The binder covers a mixed polar and hydrophobic surface on its target, a bacterial GAF domain-containing protein: one face of a helix near the N-terminus, plus the flanking loops.

Target sequence: MRWNMDYERIIFNIKLQLHKESDKLANLCNSIAFIKELPDVSWAGVYLERDGELILGPFQGKAACNRIKVGSGVCGTAFKEGRTLVVPDVEKFPGHIACDSMSRSEIVVPIICNDKKIGVLDLDSYSLNRFNEFDKENLEEIVRLLIESNVF

Starting sequence of the 90-residue minibinder: LTKGERGLEEVRQLMADTFSEQFAKADEIKAAGRVSHEVAHQFTQTMGAGFAEFLDIFEAAGLQESPEAARLADRFLELSLRVARIVQPQ

Predicted complex (target, then binder):
Amino acid sequence: MRWNMDYERIIFNIKLQLHKESDKLANLCNSIAFIKELPDVSWAGVYLERDGELILGPFQGKAACNRIKVGSGVCGTAFKEGRTLVVPDVEKFPGHIACDSMSRSEIVVPIICNDKKIGVLDLDSYSLNRFNEFDKENLEEIVRLLIESNVF
Amino acid sequence: LTKGERGLEEVRQLMADTFSEQFAKADEIKAAGRVSHEVAHQFTQTMGAGFAEFLDIFEAAGLQESPEAARLADRFLELSLRVARIVQPQ
């Protein structure tokens, strides 16, 4: 049984990181590293909006797509629509972009500050149906924490 | 004592031991003028390891949804931030 306190540990460590360090890049890098500690997560990272497209930012995992068009794939769709997408099976998502052919499920949380779309937080798993409403709520809280701490 | 009550007692003891030691060490380092980014990092790693042990105790005792466990987790964080402030570099 996966233990609900994984997020409590991750959020605790992110808060300590944000308290001890003021550099935005260092804080984002280590926050992603803590998020990657979630069990059964094959990739965690951000894509940041630049000149109308999503550009690869800090991540943990295998090399990924460098650029994603707004509206394309799970990341581009979540960014365009401004809402979290929980995708139980990426092979059934219309327009899915396979940055890693082994990826099976995905959750993408948009990063929105004062109505400005900054980017997305993206997590993948090699398991089907890895992410649920509990993951959505906690990852959205983590994104809020990072926004409030001026990490972006 | 029930399994849950033993878990809560164990966590309270872990917190007492951890923070007694950490505040003493932090105060000594600050008084000696030895605060640095490396020292601050070492303290956060120690507190993170302590919190991981704290969570392991709760999991073993079946306390994952206990309001008491949640309150103790908030307290652990509060104390950790107090220690971190003592050793925060200028």
């Amino acid at each position: 049984m996966r233990w609900n306190m994984d997020y409590e540990r991750i959020i605790f460590n992110i808060k300590l990181q944000l308290h001890k360090e003021s550099d935005k890049l260092a804080n984002l890098c280590n926050s992603i590293a803590f998020i990657k500690e979630l069990p059964d997560v094959s990739w965690a990272g951000v894509y940041l909006e630049r000149d109308g497209e999503l550009i690869l930012g800090p991540f943990q995992g295998k090399a990924a797509c460098n650029r994603i068009k707004v509206g394309s794939g799970v990341c581009g769709t979540a960014f365009k629509e401004g809402r979290t997408l929980v995708v139980p099976d990426v092979e059934k998502f219309p327009g899915h972009i396979a940055c890693d052919s082994m990826s099976r499920s995905e959750i993408v949380v948009p990063i929105i500050c004062n109505d400005k779309k900054i980017g997305v937080l993206d997590l993948d798993s090699y398991s089907l149906n890895r992410f649920n409403e509990f993951d959505k709520e906690n990852l959205e809280e983590i994104v809020r924490l990072l926004i409030e701490s001026n990490v972006f | 004592l029930t399994k849950g009550e033993r878990g809560l007692e164990e966590v309270r003891q872990l917190m007492a031991d951890t923070f007694s030691e950490q505040f003493a060490k932090a105060d000594e380092i600050k008084a000696a003028g030895r605060v640095s980014h490396e020292v601050a990092h070492q303290f956060t790693q120690t507190m993170g390891a302590g919190f991981a042990e704290f969570l392991d105790i709760f999991e073993a005792a079946g306390l994952q949804e206990s309001p008491e466990a949640a309150r103790l987790a908030d307290r652990f964080l509060e104390l950790s931030l107090r220690v971190a402030r003592i050793v925060q570099p200028q």

None of these binders has been made or assayed, so all structures and outcomes are predictions. Each step makes replacements in the incumbent, the best design so far, and is judged against it.

## Step 1: Position 70

Problem: Is Ala70Arg, in binder helix 3, an upgrade?

Solution: Yes, a large predicted upgrade, and it is carried forward. Alanine has no steady target contact, whereas arginine lies against target Trp3 and forms a salt bridge with Glu8. Its long, positively tipped chain seems to suit this aromatic and acidic pair. Binder Gln64 and Glu65 also settle against target Arg2, and Gln64 gains a backbone-to-backbone hydrogen bond with Trp3.

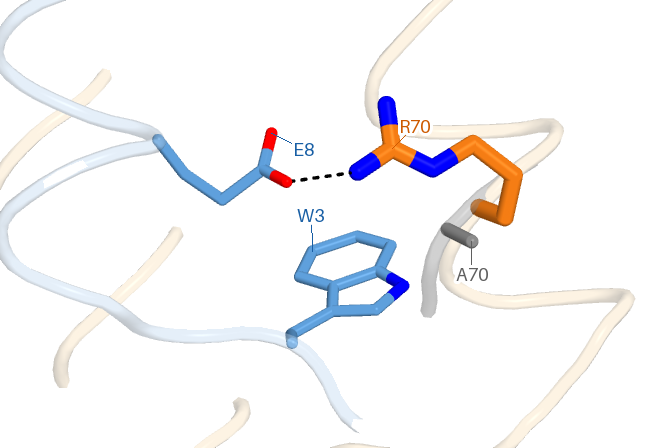
Ala70Arg, with the old side chain gray, the new one orange, and target Trp3 and Glu8 blue. Throughout, dashed lines are the polar contacts of just the one model drawn; the discussion ignores those that don't recur across predictions.

## Step 2: Position 47

Problem: Could Met47Leu, in helix 2, boost binding?

Solution: No, predicted binding stays about level, and the incumbent stands. Both hydrophobic side chains only graze target Phe12 and Leu16, although binder Ala69 loses contact with target Trp3.

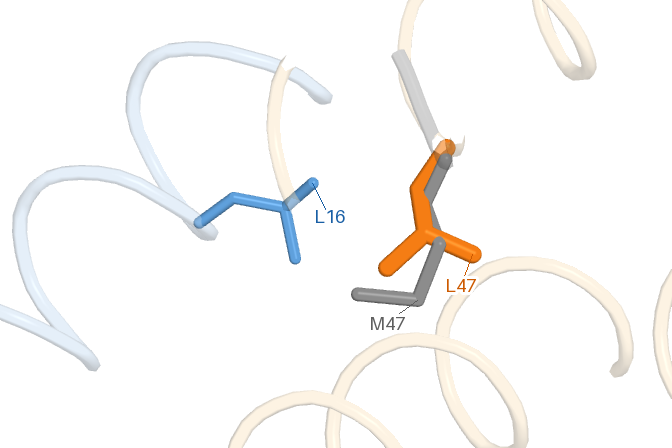
Met47Leu beside target Leu16.

## Step 3: Position 80

Problem: Is the interaction likely to be reinforced by Ser80Ile, in helix 3?

Solution: No, it is predicted to be severely undermined. Serine sits against target Phe12, while the isoleucine variant cannot be placed reliably. There may be too little room for a larger side chain.

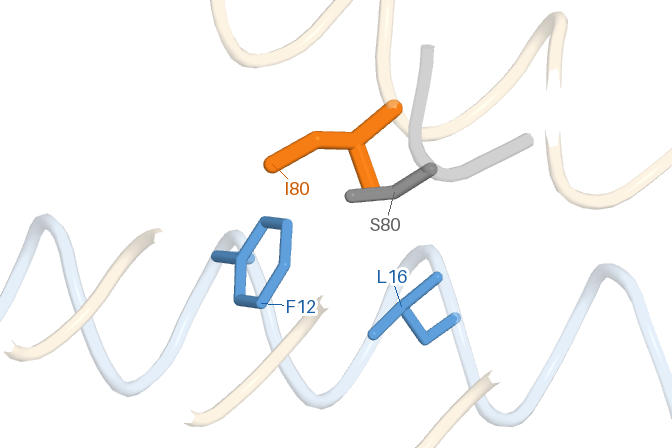
Ser80Ile with target Phe12 and Leu16.

## Step 4: Positions 70 and 85

Problem: What is the expected effect of Arg70Pro with Arg85Phe, both in helix 3?

Solution: They are expected to diminish binding greatly. Proline gives up the salt bridge to target Glu8 and scarcely reaches Trp3, whose backbone hydrogen bond with binder Gln64 disappears. Position 85 only brushes target His19 with either residue. Proline, which also disrupts helices, is the likelier cause, but the pair cannot be separated.

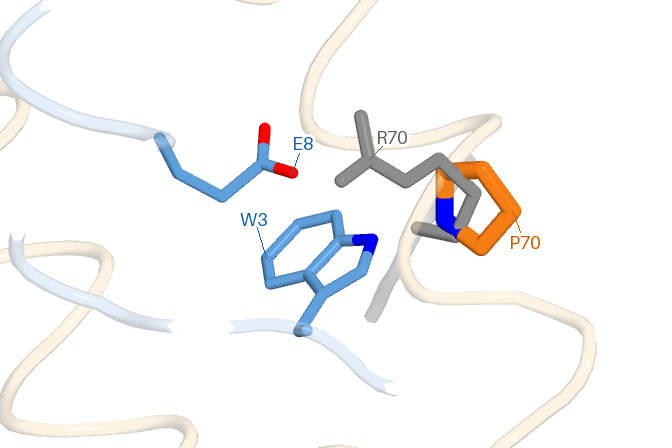
Arg70Pro with target Trp3 and Glu8.

## Step 5: Position 81

Problem: Does Leu81His, in helix 3, help or hurt?

Solution: It hurts predicted binding badly. Leucine rests on target His19, and with histidine no dependable binding arrangement emerges. A rigid, polar ring may substitute poorly for hydrophobic packing.

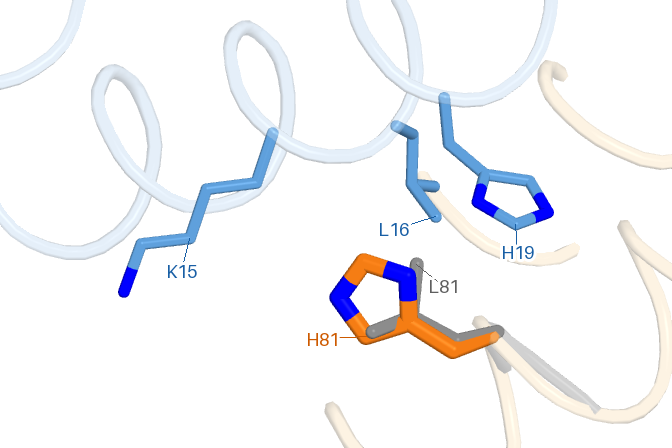
Leu81His laid onto the earlier design's pose, with target Lys15, Leu16 and His19.

## Step 6: Position 51

Problem: Would you regret ordering Phe51Ile, in helix 2?

Solution: Probably, as modelled binding gets far worse. Phenylalanine contacts target Arg9 and Phe12, whereas the variant's placement is uncertain. The shorter, branched isoleucine presumably cannot replace the ring's broad face.

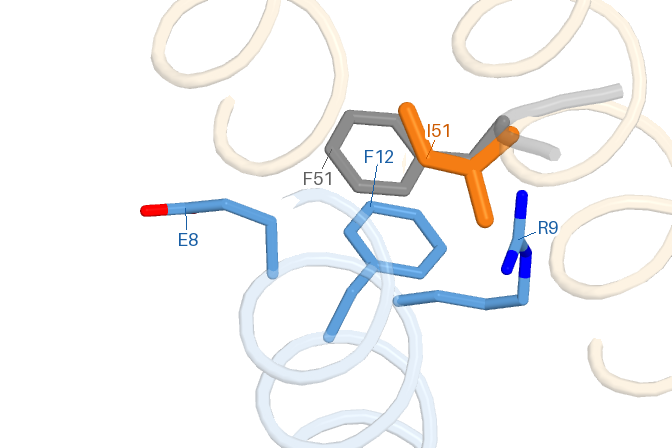
Phe51Ile with target Glu8, Arg9 and Phe12.

## Step 7: Position 65

Problem: Is Glu65Tyr, in the loop between helices 2 and 3, an upgrade?

Solution: No, a steep predicted downgrade. Glutamate lies against target Arg2, but tyrosine finds no lasting partner. The binder shifts, and its Gln64 loses both the Arg2 contact and the backbone hydrogen bond with Trp3. A negative charge near Arg2 may help anchor this loop.

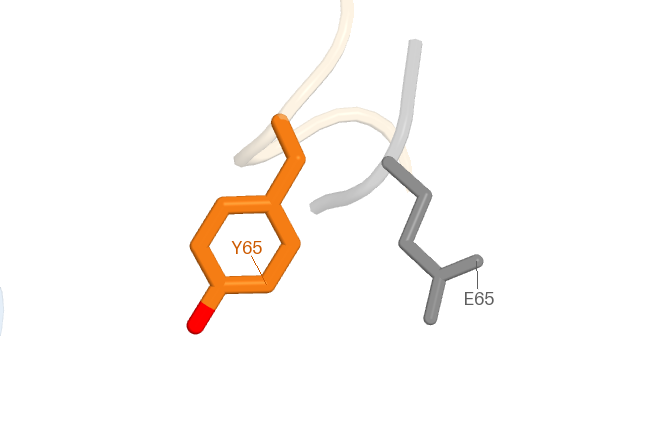
Glu65Tyr, with the old binder laid onto the new pose and no target residue close enough to draw.

## Step 8: Position 44

Problem: Could Thr44Leu, in helix 2, boost binding?

Solution: No, it is predicted to reduce binding sharply. Threonine touches target Leu16 and hydrogen-bonds to Lys20, while leucine leaves the complex poorly defined. This position may prefer some polar character.

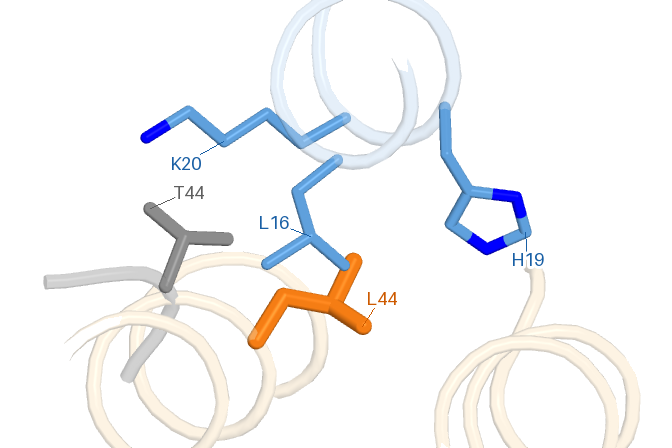
Thr44Leu with target Leu16, His19 and Lys20.

## Step 9: Position 70

Problem: Is Arg70Phe likely to reinforce the interaction?

Solution: No, the modelled interaction is undermined. Phenylalanine still meets target Trp3 but cannot form the Glu8 salt bridge. The binder loop also loses its Arg2 contacts and its backbone hydrogen bond with Trp3. Covering the tryptophan apparently supplies only part of arginine's benefit.

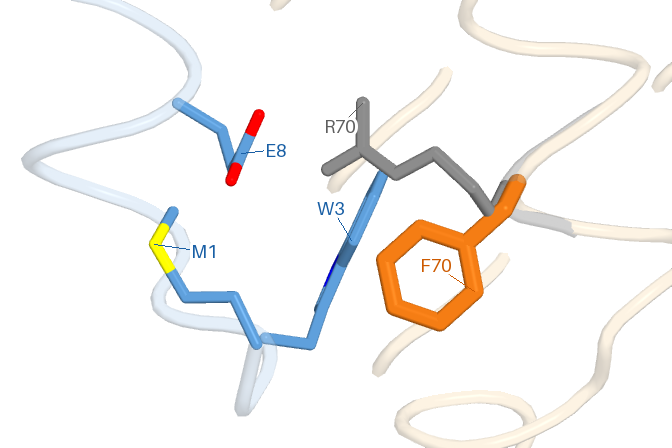
Arg70Phe with target Met1, Trp3 and Glu8.

## Step 10: Positions 77 and 80

Problem: What effect is expected from Leu77Asp with Ser80Phe, both in helix 3?

Solution: Binding is expected to be much diminished. Both original residues contact target Phe12, with leucine also reaching Lys15; the variant has no trustworthy pose. Charge against an aromatic ring, crowding at position 80, or both could be responsible.

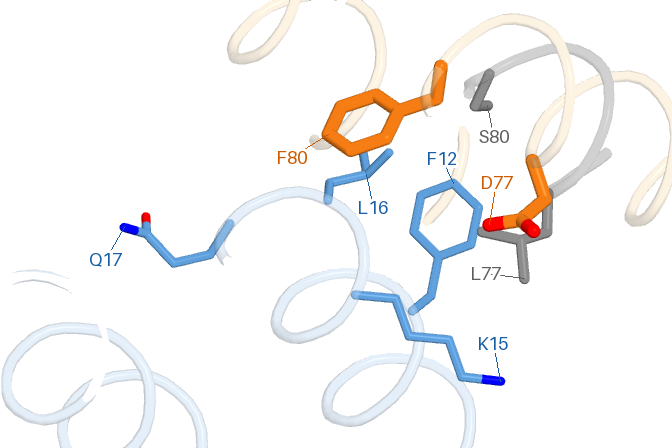
Leu77Asp and Ser80Phe laid onto the earlier design's pose, with target Phe12, Lys15, Leu16 and Gln17.

## Step 11: Positions 44 and 84

Problem: Does pairing Thr44Arg in helix 2 with Ala84Leu in helix 3 help or hurt?

Solution: It helps predicted binding, and both replacements join the incumbent. Alanine hardly reaches target His19, whereas leucine nestles against Leu16 and His19. Arginine keeps threonine's Leu16 contact. Binder position 44 and His41 lose their hydrogen bonds to target Lys20, and binder Gln64 loses its Arg2 contact and backbone-to-backbone bond with Trp3. Added hydrophobic packing may outweigh these losses, though neither replacement can be credited alone.

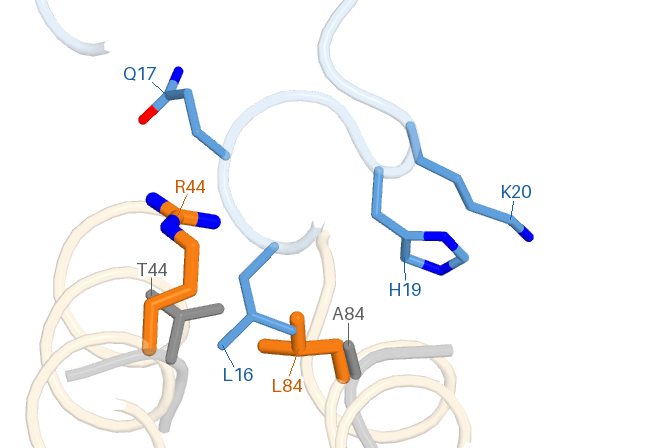
Thr44Arg and Ala84Leu with target Leu16, Gln17, His19 and Lys20.

## Step 12: Position 47

Problem: Would you regret ordering Met47Leu in this incumbent?

Solution: Not really, since computed binding is essentially unchanged, but methionine stays. Leucine now rests on target Leu16, where methionine only skims Phe12 and Leu16. The closer contact brings no evident benefit.

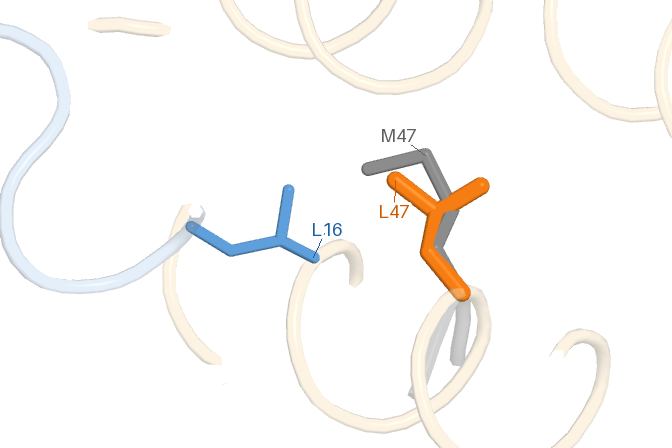
Met47Leu next to target Leu16.

## Step 13: Position 44

Problem: Is Arg44Trp an upgrade?

Solution: No, a major predicted downgrade. Tryptophan keeps the contact with target Leu16 and adds Lys20 and Phe34, while binder Glu65 gains contact with target Arg2. These gains do not explain the result, although it fits a preference for polar residues at position 44.

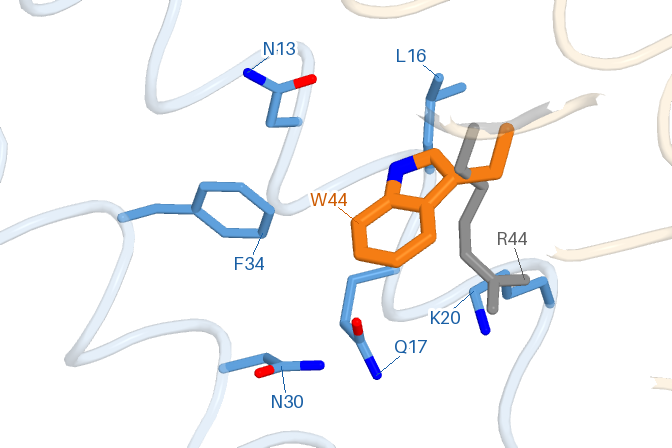
Arg44Trp with target residues including Leu16, Lys20 and Phe34.

## Step 14: Position 64

Problem: Could Gln64Tyr, in the binder loop, boost binding?

Solution: No, computed binding falls steeply. Glutamine makes a backbone hydrogen bond to target Trp3 and touches Met5, but the tyrosine variant cannot be positioned with confidence. A bulky ring may keep the loop from seating.

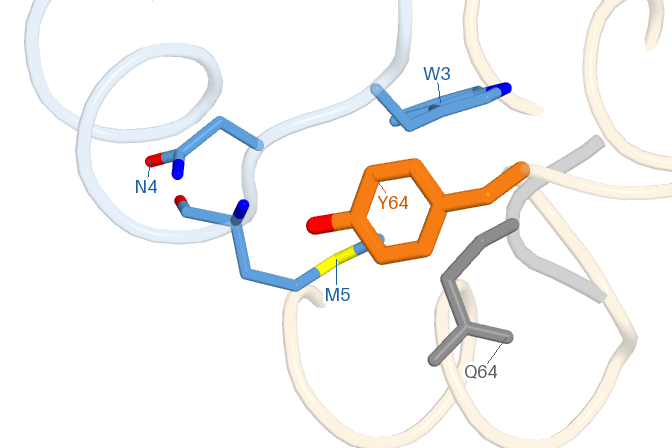
Gln64Tyr laid onto the earlier design's pose, with target Trp3, Asn4 and Met5.

## Step 15: Position 58

Problem: Is the interaction likely to be reinforced by Phe58Val, in helix 2?

Solution: Yes, it is predicted to be reinforced, and valine is kept. Both side chains contact target Trp3, and binder Gln64 loses its contact with target Met5, so the contacts leave the gain unexplained. Perhaps the smaller valine gives the tryptophan more room.

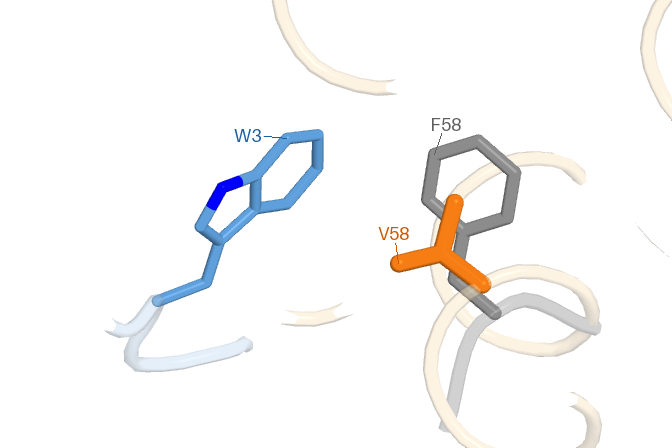
Phe58Val against target Trp3.

## What the target wants

The best design overall carries Thr44Arg, Phe58Val, Ala70Arg and Ala84Leu. Its interface is confidently modelled, and its predicted binding is far better than the starting design's.

Final sequence: LTKGERGLEEVRQLMADTFSEQFAKADEIKAAGRVSHEVAHQFRQTMGAGFAEFLDIVEAAGLQESPEARRLADRFLELSLRVLRIVQPQ

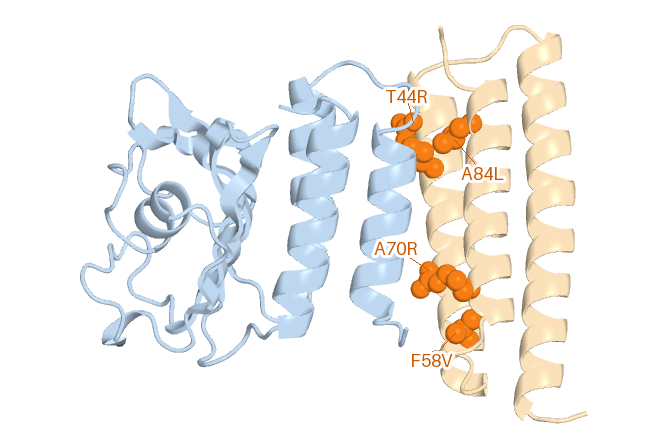
The final complex, with the target pale blue, the binder pale orange, and side chains that differ from the start as orange spheres.

Around target Arg2, Trp3 and Glu8, the predictions favor a binder with long, positive Arg70, compact hydrophobic Val58, and a loop retaining polar Gln64 and acidic Glu65. Against target Phe12, they favor aromatic Phe51, small Ser80 and probably hydrophobic Leu77. Near target Leu16 and His19, they favor hydrophobic Leu81 and the combination of Arg44 with Leu84. Binder position 47 accepts methionine or leucine.

The predictions argue against proline or phenylalanine at binder position 70, tyrosine at 64 or 65, isoleucine at 51, bulk at 80, histidine at 81, leucine or tryptophan at 44, and possibly negative charge at 77.